Substitutions in a 75-residue minibinder against an HPt domain-containing protein

The target is an HPt domain-containing protein from Eubacteriales, possibly a single domain of it.

Target sequence: MTLMFSDRGYGMTIEMLAELGANVEEGVKRCAGNEAFYLKMISKALEAERYNSLSEKIREKDMDKAFEEAHALKGILANLSLEPILKPVNEMTEFLRSRTDMDYTDLINEMRENRDVFVRAMGREER

Starting binder sequence: RRRRRRGSEEDAEEEEEEAEEELAGLFRQLYLLYELKDDGDDDDDREDFREILRRLPRVRRRIRRIRRRRRRRRR

Predicted structure:
């Protein structure tokens, strides 16, 4: 059991993240073994703003900013080993790197759906 | 004199790798704090930042000590 007394977050635990597909052993290792820090960063990385902004930049066809935002999100997700969300974001990043003009809807939907799995597990607080 | 494992080359190599991994992890924590920072004051983020800054020089000194020991043994 890696739960500390500091279940102060949304109740997200290392075990829950692992069950959802995050590589928590690698993610915690990348955070110098600091589980509380890791869980805090997970909570921040799942906030909707970055995902909404990326989707908006793609819709506006602002490909330069879309790439910048996808690349930043990819880096965050990779360092936290949020692999189910990282997968579609990584694919988007590669297409956006070359400014590929295509329909990103399926990739955006996959990204949002895979994020939503984690958000629901966090024991969503009603807004 | 402290009682420690005798320094086989394998033990010294493992010790150096562990310290280097900790150092890299501290830099990844800084990266994450910076990328995910809120614009307002956040006491938790400030405390995390101070803790990382406190650990960095200690880990760097540890790495230098390990490397110095390994160089002396090769002479």
């Amino acid at each position: 059991m890696t739960l500390m007394f500091s279940d102060r977050g949304y109740g997200m635990t290392i075990e829950m993240l692992a069950e959802l597909g995050a590589n928590v052993e690698e993610g915690v290792k990348r955070c110098a073994g600091n589980e509380a820090f890791y869980l805090k960063m997970i909570s921040k990385a799942l906030e909707a703003e970055r995902y909404n902004s990326l989707s908006e930049k793609i819709r506006e066809k602002d490909m330069d900013k879309a790439f910048e935002e996808a690349h930043a999100l990819k880096g965050i997700l990779a360092n936290l080993s949020l692999e189910p969300i990282l997968k579609p974001v990584n694919e988007m990043t590669e297409f956006l790197r070359s400014r590929t003009d295509m329909d990103y809807t399926d990739l955006i939907n996959e990204m949002r759906e895979n994020r939503d799995v984690f958000v629901r597990a966090m024991g969503r607080e009603e807004r | 004199r402290r009682r420690r494992r005798r320094g086989s080359e394998e033990d010294a190599e493992e010790e150096e790798e562990e310290a280097e991994e900790e150092l890299a992890g501290l830099f990844r924590q800084l990266y994450l704090l910076y990328e995910l920072k809120d614009d307002g004051d956040d006491d938790d983020d400030r405390e995390d930042f101070r803790e990382i800054l406190r650990r960095l020089p200690r880990v760097r000194r540890r790495i230098r000590r390990i490397r110095r020991r390994r160089r002396r043994r090769r002479r």

Structures and outcomes alike are computed: every effect on binding described here is a plausible estimate from a structure prediction model, not a laboratory measurement.

The first variant, L32Q/L33Y, changes two neighbouring residues in the binder's first helix, and its predicted affinity decreases sharply against the starting design. Leu32 had rested against the target's Phe37, Met41, Asn79 and Leu80, and Leu33 against Phe37. With both replaced, the model finds no placement it trusts, so the new contacts cannot be read. Glutamine is polar and sits poorly among mostly nonpolar neighbours, which probably contributes, but the pair cannot be separated. The starting design remains the best design so far.

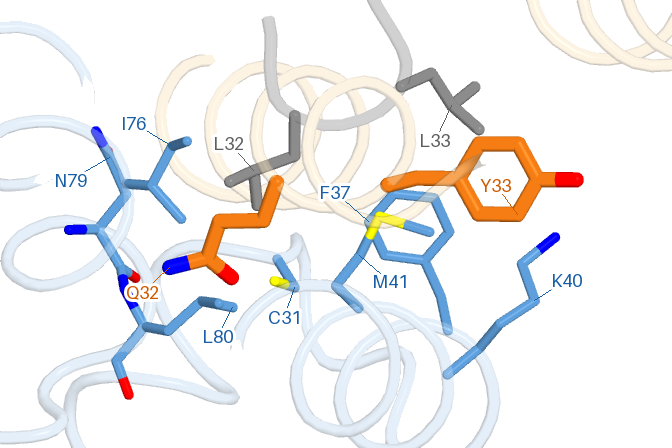
Close-up of L32Q and L33Y laid onto the earlier design's pose, with the old side chains gray, the new ones orange, and target residues including Phe37, Met41 and Leu80 blue. Only one of the repeated predictions is pictured each time, with dashes for its possible hydrogen bonds; only those that persist from model to model count as bonds in the text.

The substitution D45W, in the second helix, is predicted to destabilize the complex. Asp45 had formed salt bridges with the target's Lys40 and Lys44, whereas Trp45 holds no lasting contact with the target. Two neighbouring interactions vanish as well: the salt bridge from the binder's Asp42 to Lys44, and the hydrogen bond from the backbone of Asp44 to Lys40. Tryptophan has no negative charge to offer two lysines, which is the likely reason for the loss. The starting design is kept.

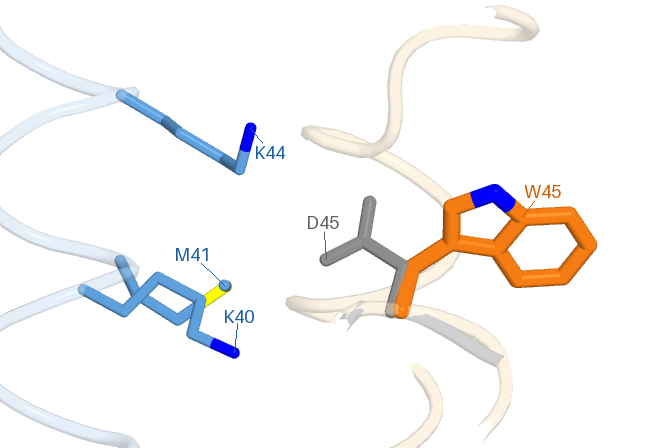
Close-up of D45W with the target's Lys40, Met41 and Lys44.

Q29M, in the first helix, comes out ahead of the starting design in the prediction. The side chain of Gln29 had made a hydrogen bond to the backbone of the target's Cys31 while touching Cys31 and Phe37. Met29 gives up the hydrogen bond, keeps both of those neighbours and adds Asn34. The nonpolar methionine probably suits Cys31 and Phe37 well enough to outweigh the lost hydrogen bond. Q29M is carried forward, and the design containing it becomes the best design so far.

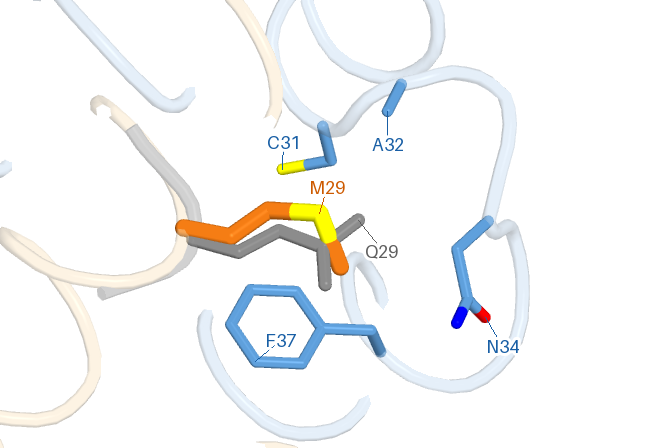
Close-up of Q29M with the target's Cys31, Ala32, Asn34 and Phe37.

D48N, in the second helix, is predicted to diminish binding relative to the design with Q29M. Asp48 had done two things: it lay against the target's Phe37 and formed a salt bridge with Lys40. Asn48 retains the first contact and loses the second, since asparagine is close to aspartate in size but uncharged. The binder's Asp42 picks up a salt bridge with Lys40 in its place, yet this does not appear to compensate. The substitution is dropped.

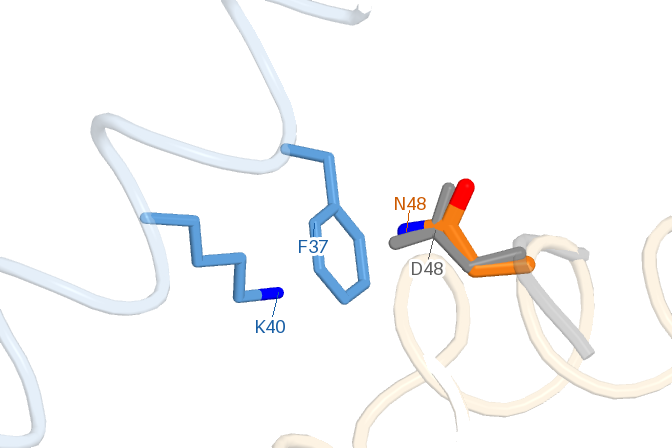
Close-up of D48N with the target's Phe37 and Lys40.

The double variant L26F/M29F, again in the first helix, falls far behind the best design so far in the prediction. Leu26 had touched the target's Ala32, and Met29 had covered Cys31, Asn34 and Phe37. No reliable arrangement of the complex emerges with two phenylalanines. Both replacements stay nonpolar, so the trouble may lie in the size and stiffness of the aromatic rings, though the variant does not show which position is responsible. Leu26 and Met29 are retained.

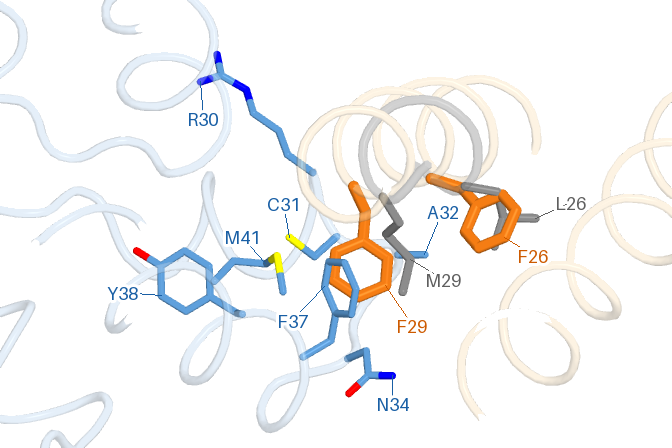
Close-up of M29F and L26F laid onto the earlier design's pose, with target residues including Ala32, Asn34 and Phe37.

L36Q stands alone, near the end of the first helix, and its predicted affinity decreases by a large margin. Leu36 had been in contact with the target's Met41, Lys44, Ala45 and Ile76. Once glutamine takes its place, the model no longer commits to a binding arrangement. Glutamine offers less nonpolar surface to Met41, Ala45 and Ile76, a plausible cause, and here no second substitution clouds the result. Leu36 stays.

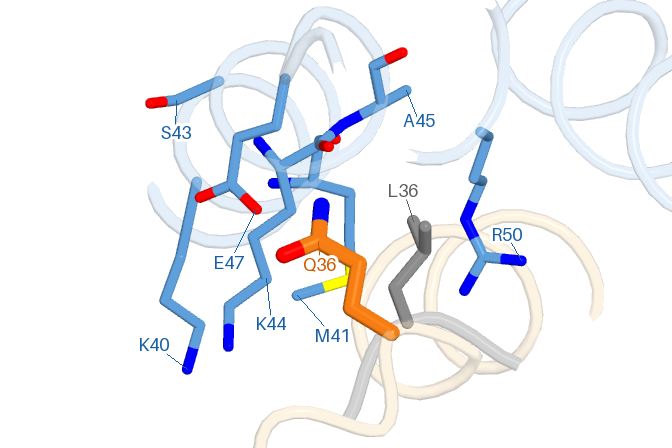
Close-up of L36Q laid onto the earlier design's pose, with target residues including Met41, Lys44, Ala45 and Arg50.

Y31E/L33R puts two charged residues into the first helix and is predicted to destabilize the complex severely. Tyr31 had rested on the target's Gly75, and Leu33 on Phe37. Neither contact can be traced in the variant, for which the model gives no dependable placement. Charged side chains are poor partners for glycine and phenylalanine, so the result is unsurprising, but the two effects remain entangled. The best design so far is still the one carrying Q29M.

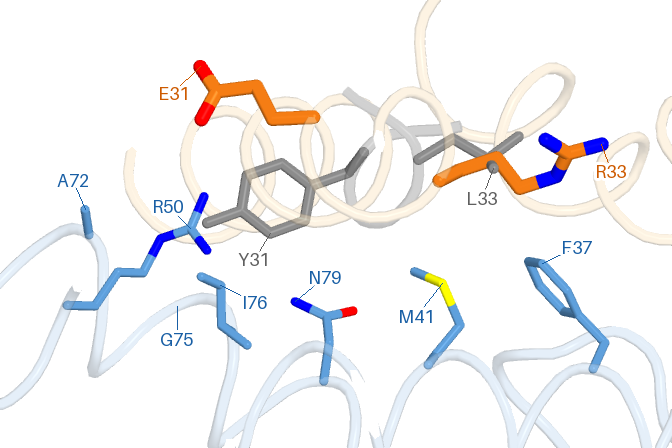
Close-up of L33R and Y31E with target residues including Phe37, Gly75 and Ile76.

L26Q, at the start of the contacting stretch of the first helix, leaves predicted affinity essentially unchanged. Leu26 had sat against the target's Ala32, and Gln26 only grazes it. Met29 also loses its contact with Asn34. Ala32 is small and offers little nonpolar surface, which may be why a polar side chain costs so little here. With no gain to justify it, the substitution is not carried forward.

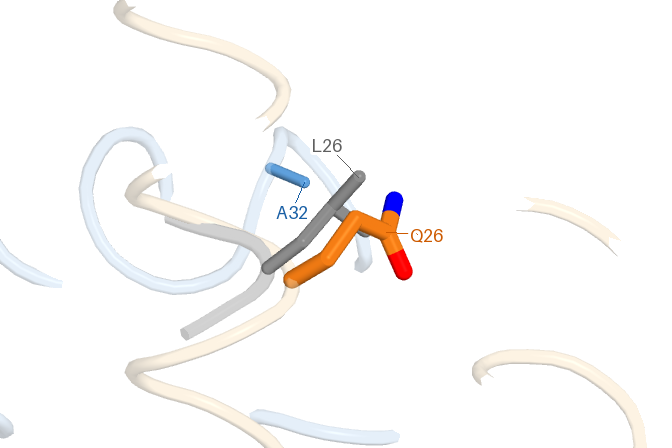
Close-up of L26Q with the target's Ala32.

R28T/L36Y, which alters both ends of the contacting stretch of the first helix, is predicted to boost binding. Arg28 had touched the target's Arg30 and Asn79 with its positive charge close to that of Arg30; Thr28 keeps both contacts without the charge. Tyr36 gives up Leu36's contacts with Met41 and Ala45, keeps Lys44 and Ile76, and gains Arg50, to which it also hydrogen-bonds.

The surroundings shift too. The binder's Glu35 gains a salt bridge with Arg50, while Asp38 and Asp45 lose theirs with Lys44. Asp38 moves away from the like charge of Glu47, but Asp39 now lies near both Glu47 and Glu49. Relief of the repulsion at Arg30 and the new contacts at Arg50 probably both help, though their shares are unknown. Both substitutions are carried forward, so the best design so far now holds Q29M, R28T and L36Y.

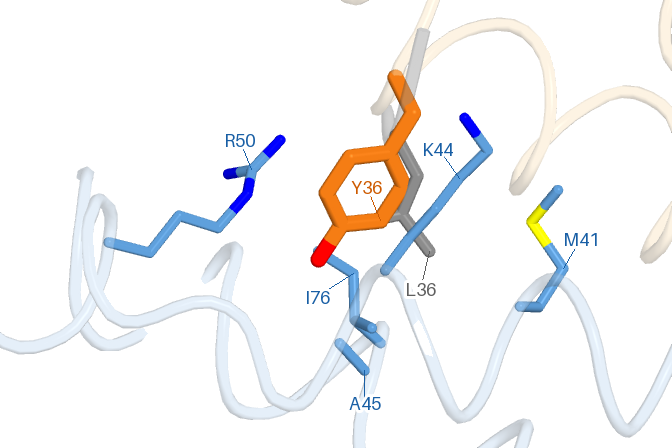
Close-up of L36Y with the target's Met41, Lys44, Ala45, Arg50 and Ile76.

E35M, in the middle of the same helix, comes out level with the best design so far in the prediction. Glu35 had contacted the target's Ile76, formed a salt bridge with Arg50 and hydrogen-bonded to Arg50 through its backbone. Met35 keeps the backbone hydrogen bond and Ile76, loses the salt bridge and adds Ala72. The extra nonpolar contact may roughly offset the lost charge pairing. Glu35 is retained.

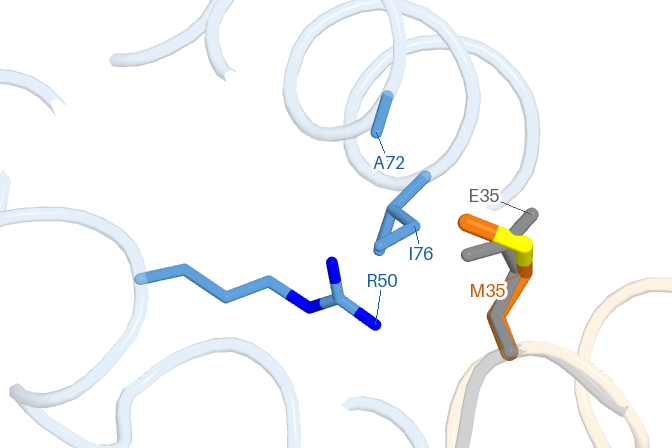
Close-up of E35M with the target's Arg50, Ala72 and Ile76.

L26M/Y31Q, a pair in the first helix, lowers predicted affinity drastically. Leu26 had touched the target's Ala32 and Tyr31 its Gly75; afterwards the model offers no arrangement firm enough to interpret. Position 26 accepted glutamine with little change in the earlier design, so suspicion falls on the loss of the aromatic ring at position 31, but nothing here isolates it. Neither substitution is kept.

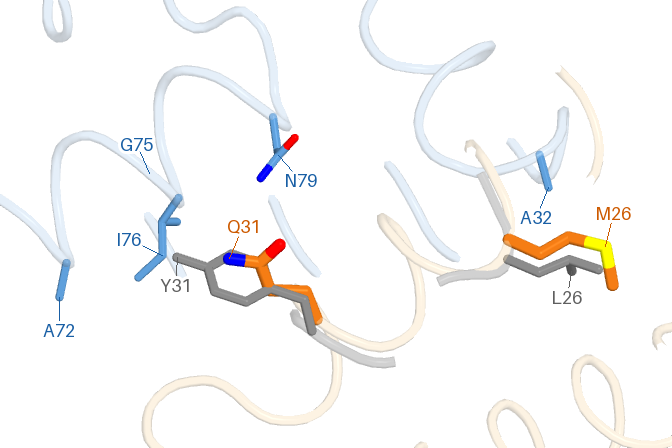
Close-up of Y31Q and L26M laid onto the earlier design's pose, with target residues including Ala32, Gly75 and Asn79.

L33M makes no appreciable difference to predicted affinity. Leu33 had lain against the target's Phe37, and Met33 does the same. The only other recorded change is that the binder's Asp39 no longer sits near the like charge of Glu49. Leucine and methionine are both nonpolar and similar in size, which fits the neutral result. Leu33 remains in the best design so far.

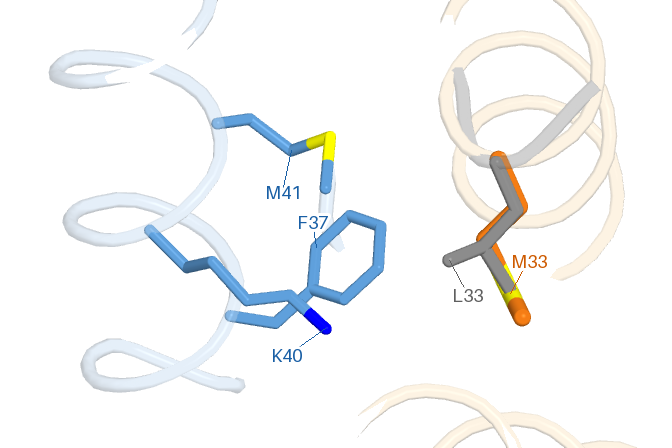
Close-up of L33M with the target's Phe37, Lys40 and Met41.

L33M/E35A repeats that substitution and adds a second, and it too is predicted to bind about as well as the best design so far. Met33 again covers the target's Phe37. Ala35 loses the salt bridge with Arg50 but preserves the backbone hydrogen bond to Arg50 and the contact with Ile76. The side chain's charge therefore seems to add little, perhaps because the backbone bond survives without it. The best design so far is unchanged.

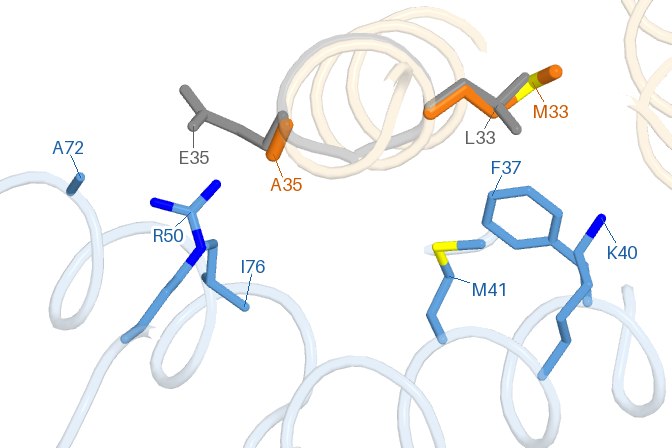
Close-up of E35A and L33M with target residues including Phe37, Arg50 and Ile76.

D45W/R55Y, both in the second helix, comes out behind the best design so far in the prediction. Asp45 had formed a salt bridge with the target's Lys40, and the side chain of Arg55 a hydrogen bond to the backbone of Ala32. Neither Trp45 nor Tyr55 keeps a lasting contact. Elsewhere, Leu26 leaves Ala32, Asp48 leaves Phe37, and Asp39 moves away from Glu49. The loss of negative charge beside Lys40 again offers a reason, in line with D45W alone, while the part played by R55Y stays unresolved. Asp45 and Arg55 are kept.

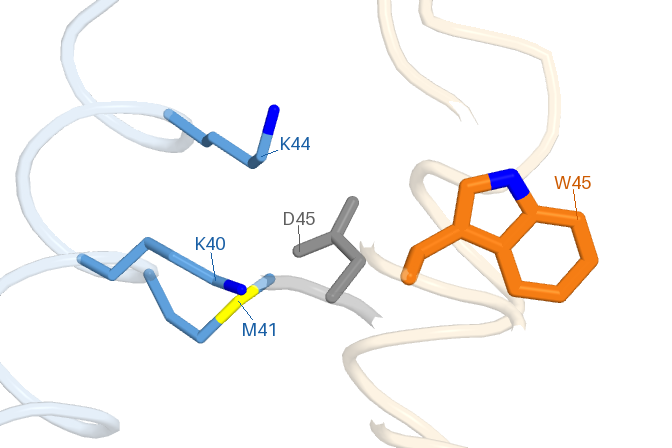
Close-up of D45W with the target's Lys40, Met41 and Lys44.

L26F/L32F, in the first helix, is predicted to diminish binding greatly. Leu26 had touched the target's Ala32, and Leu32 had reached Phe37, Met41, Ile76 and Leu80. The model cannot place the variant with any assurance. Phenylalanine is as nonpolar as this patch would seem to want, so its larger, stiffer ring may be at fault, at one position or both. The two leucines stay.

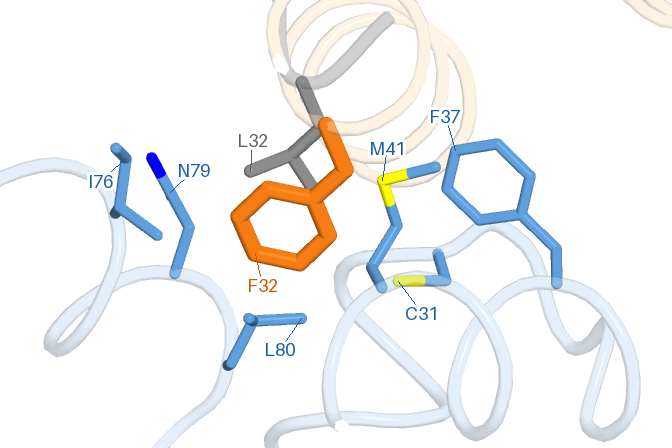
Close-up of L32F laid onto the earlier design's pose, with target residues including Phe37, Met41, Ile76 and Leu80.

E21S, early in the first helix, causes a large drop in predicted affinity. Glu21 had made only marginal contact with the target's Lys29, and Ser21 makes none that lasts. Serine removes a negative charge near a lysine, but so faint a contact does not account for so large an effect, and the result is best left unexplained. Glu21 is retained.

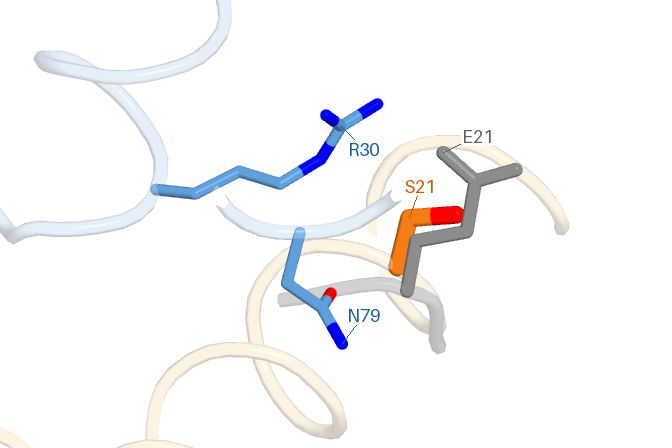
Close-up of E21S with the old binder laid onto the new pose, showing the target's Arg30 and Asn79.

E35D/D44Q, one substitution in each helix, is predicted to destabilize the complex strongly. Glu35 had its salt bridge and backbone hydrogen bond to the target's Arg50 and its contact with Ile76, while Asp44 lay against Lys40. No trustworthy placement remains to show what replaces them. Position 35 tolerated both methionine and alanine, so the loss of Asp44's negative charge beside Lys40 is a reasonable suspect, though unproven. Both substitutions are rejected.

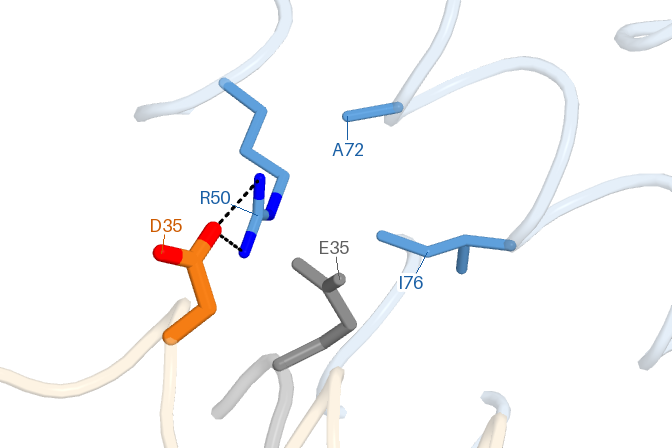
Close-up of E35D with the target's Arg50, Ala72 and Ile76.

The overall best is therefore the starting design with R28T, Q29M and L36Y, and its predicted affinity is far higher than that of the start.

Final binder sequence: RRRRRRGSEEDAEEEEEEAEEELAGLFTMLYLLYEYKDDGDDDDDREDFREILRRLPRVRRRIRRIRRRRRRRRR

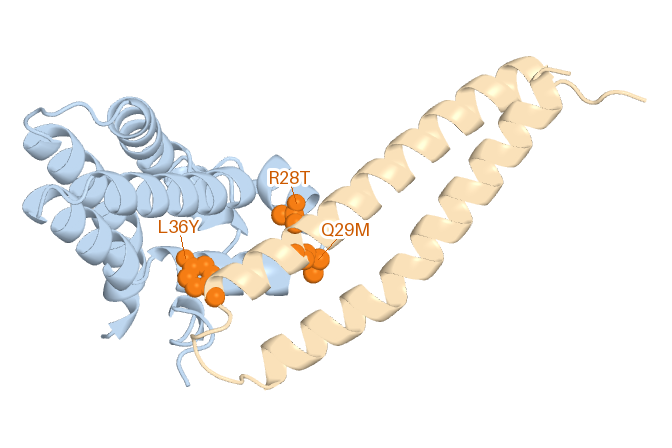
The whole final complex, with the target pale blue, the binder pale orange, and the side chains that differ from the start shown as orange spheres.

Taken together, the predictions favor a binder whose first helix presents a nonpolar face to the target's Cys31, Phe37, Met41, Ile76 and Leu80. Methionine suits position 29, and leucine serves at 32 and 33, with methionine an equal choice at 33. Phenylalanine at 26, 29 or 32 appears only in pairs that fare badly, so it is a risk rather than a proven fault. Position 26, facing small Ala32, tolerates glutamine. Tyrosine at 31 is best left alone, since both pairs that replace it fail, though neither isolates it.

At position 36, a side chain with ample nonpolar surface is favored: glutamine alone is very costly, while tyrosine, which also reaches Arg50, belongs to a successful pair. Position 28 does well with a small uncharged residue near Arg30, though that evidence comes from the same pair. Position 35 is forgiving of methionine, and of alanine when tested alongside L33M.

The second helix should keep its negative charges facing Lys40. Asp48 has the clearest support, because asparagine preserves its contact with Phe37 and still loses ground; tryptophan at 45 falls behind both alone and in a pair. Asp44 and Arg55 merit caution, having been changed only alongside other residues. Glu21 also appears worth keeping, even though its contacts do not explain why.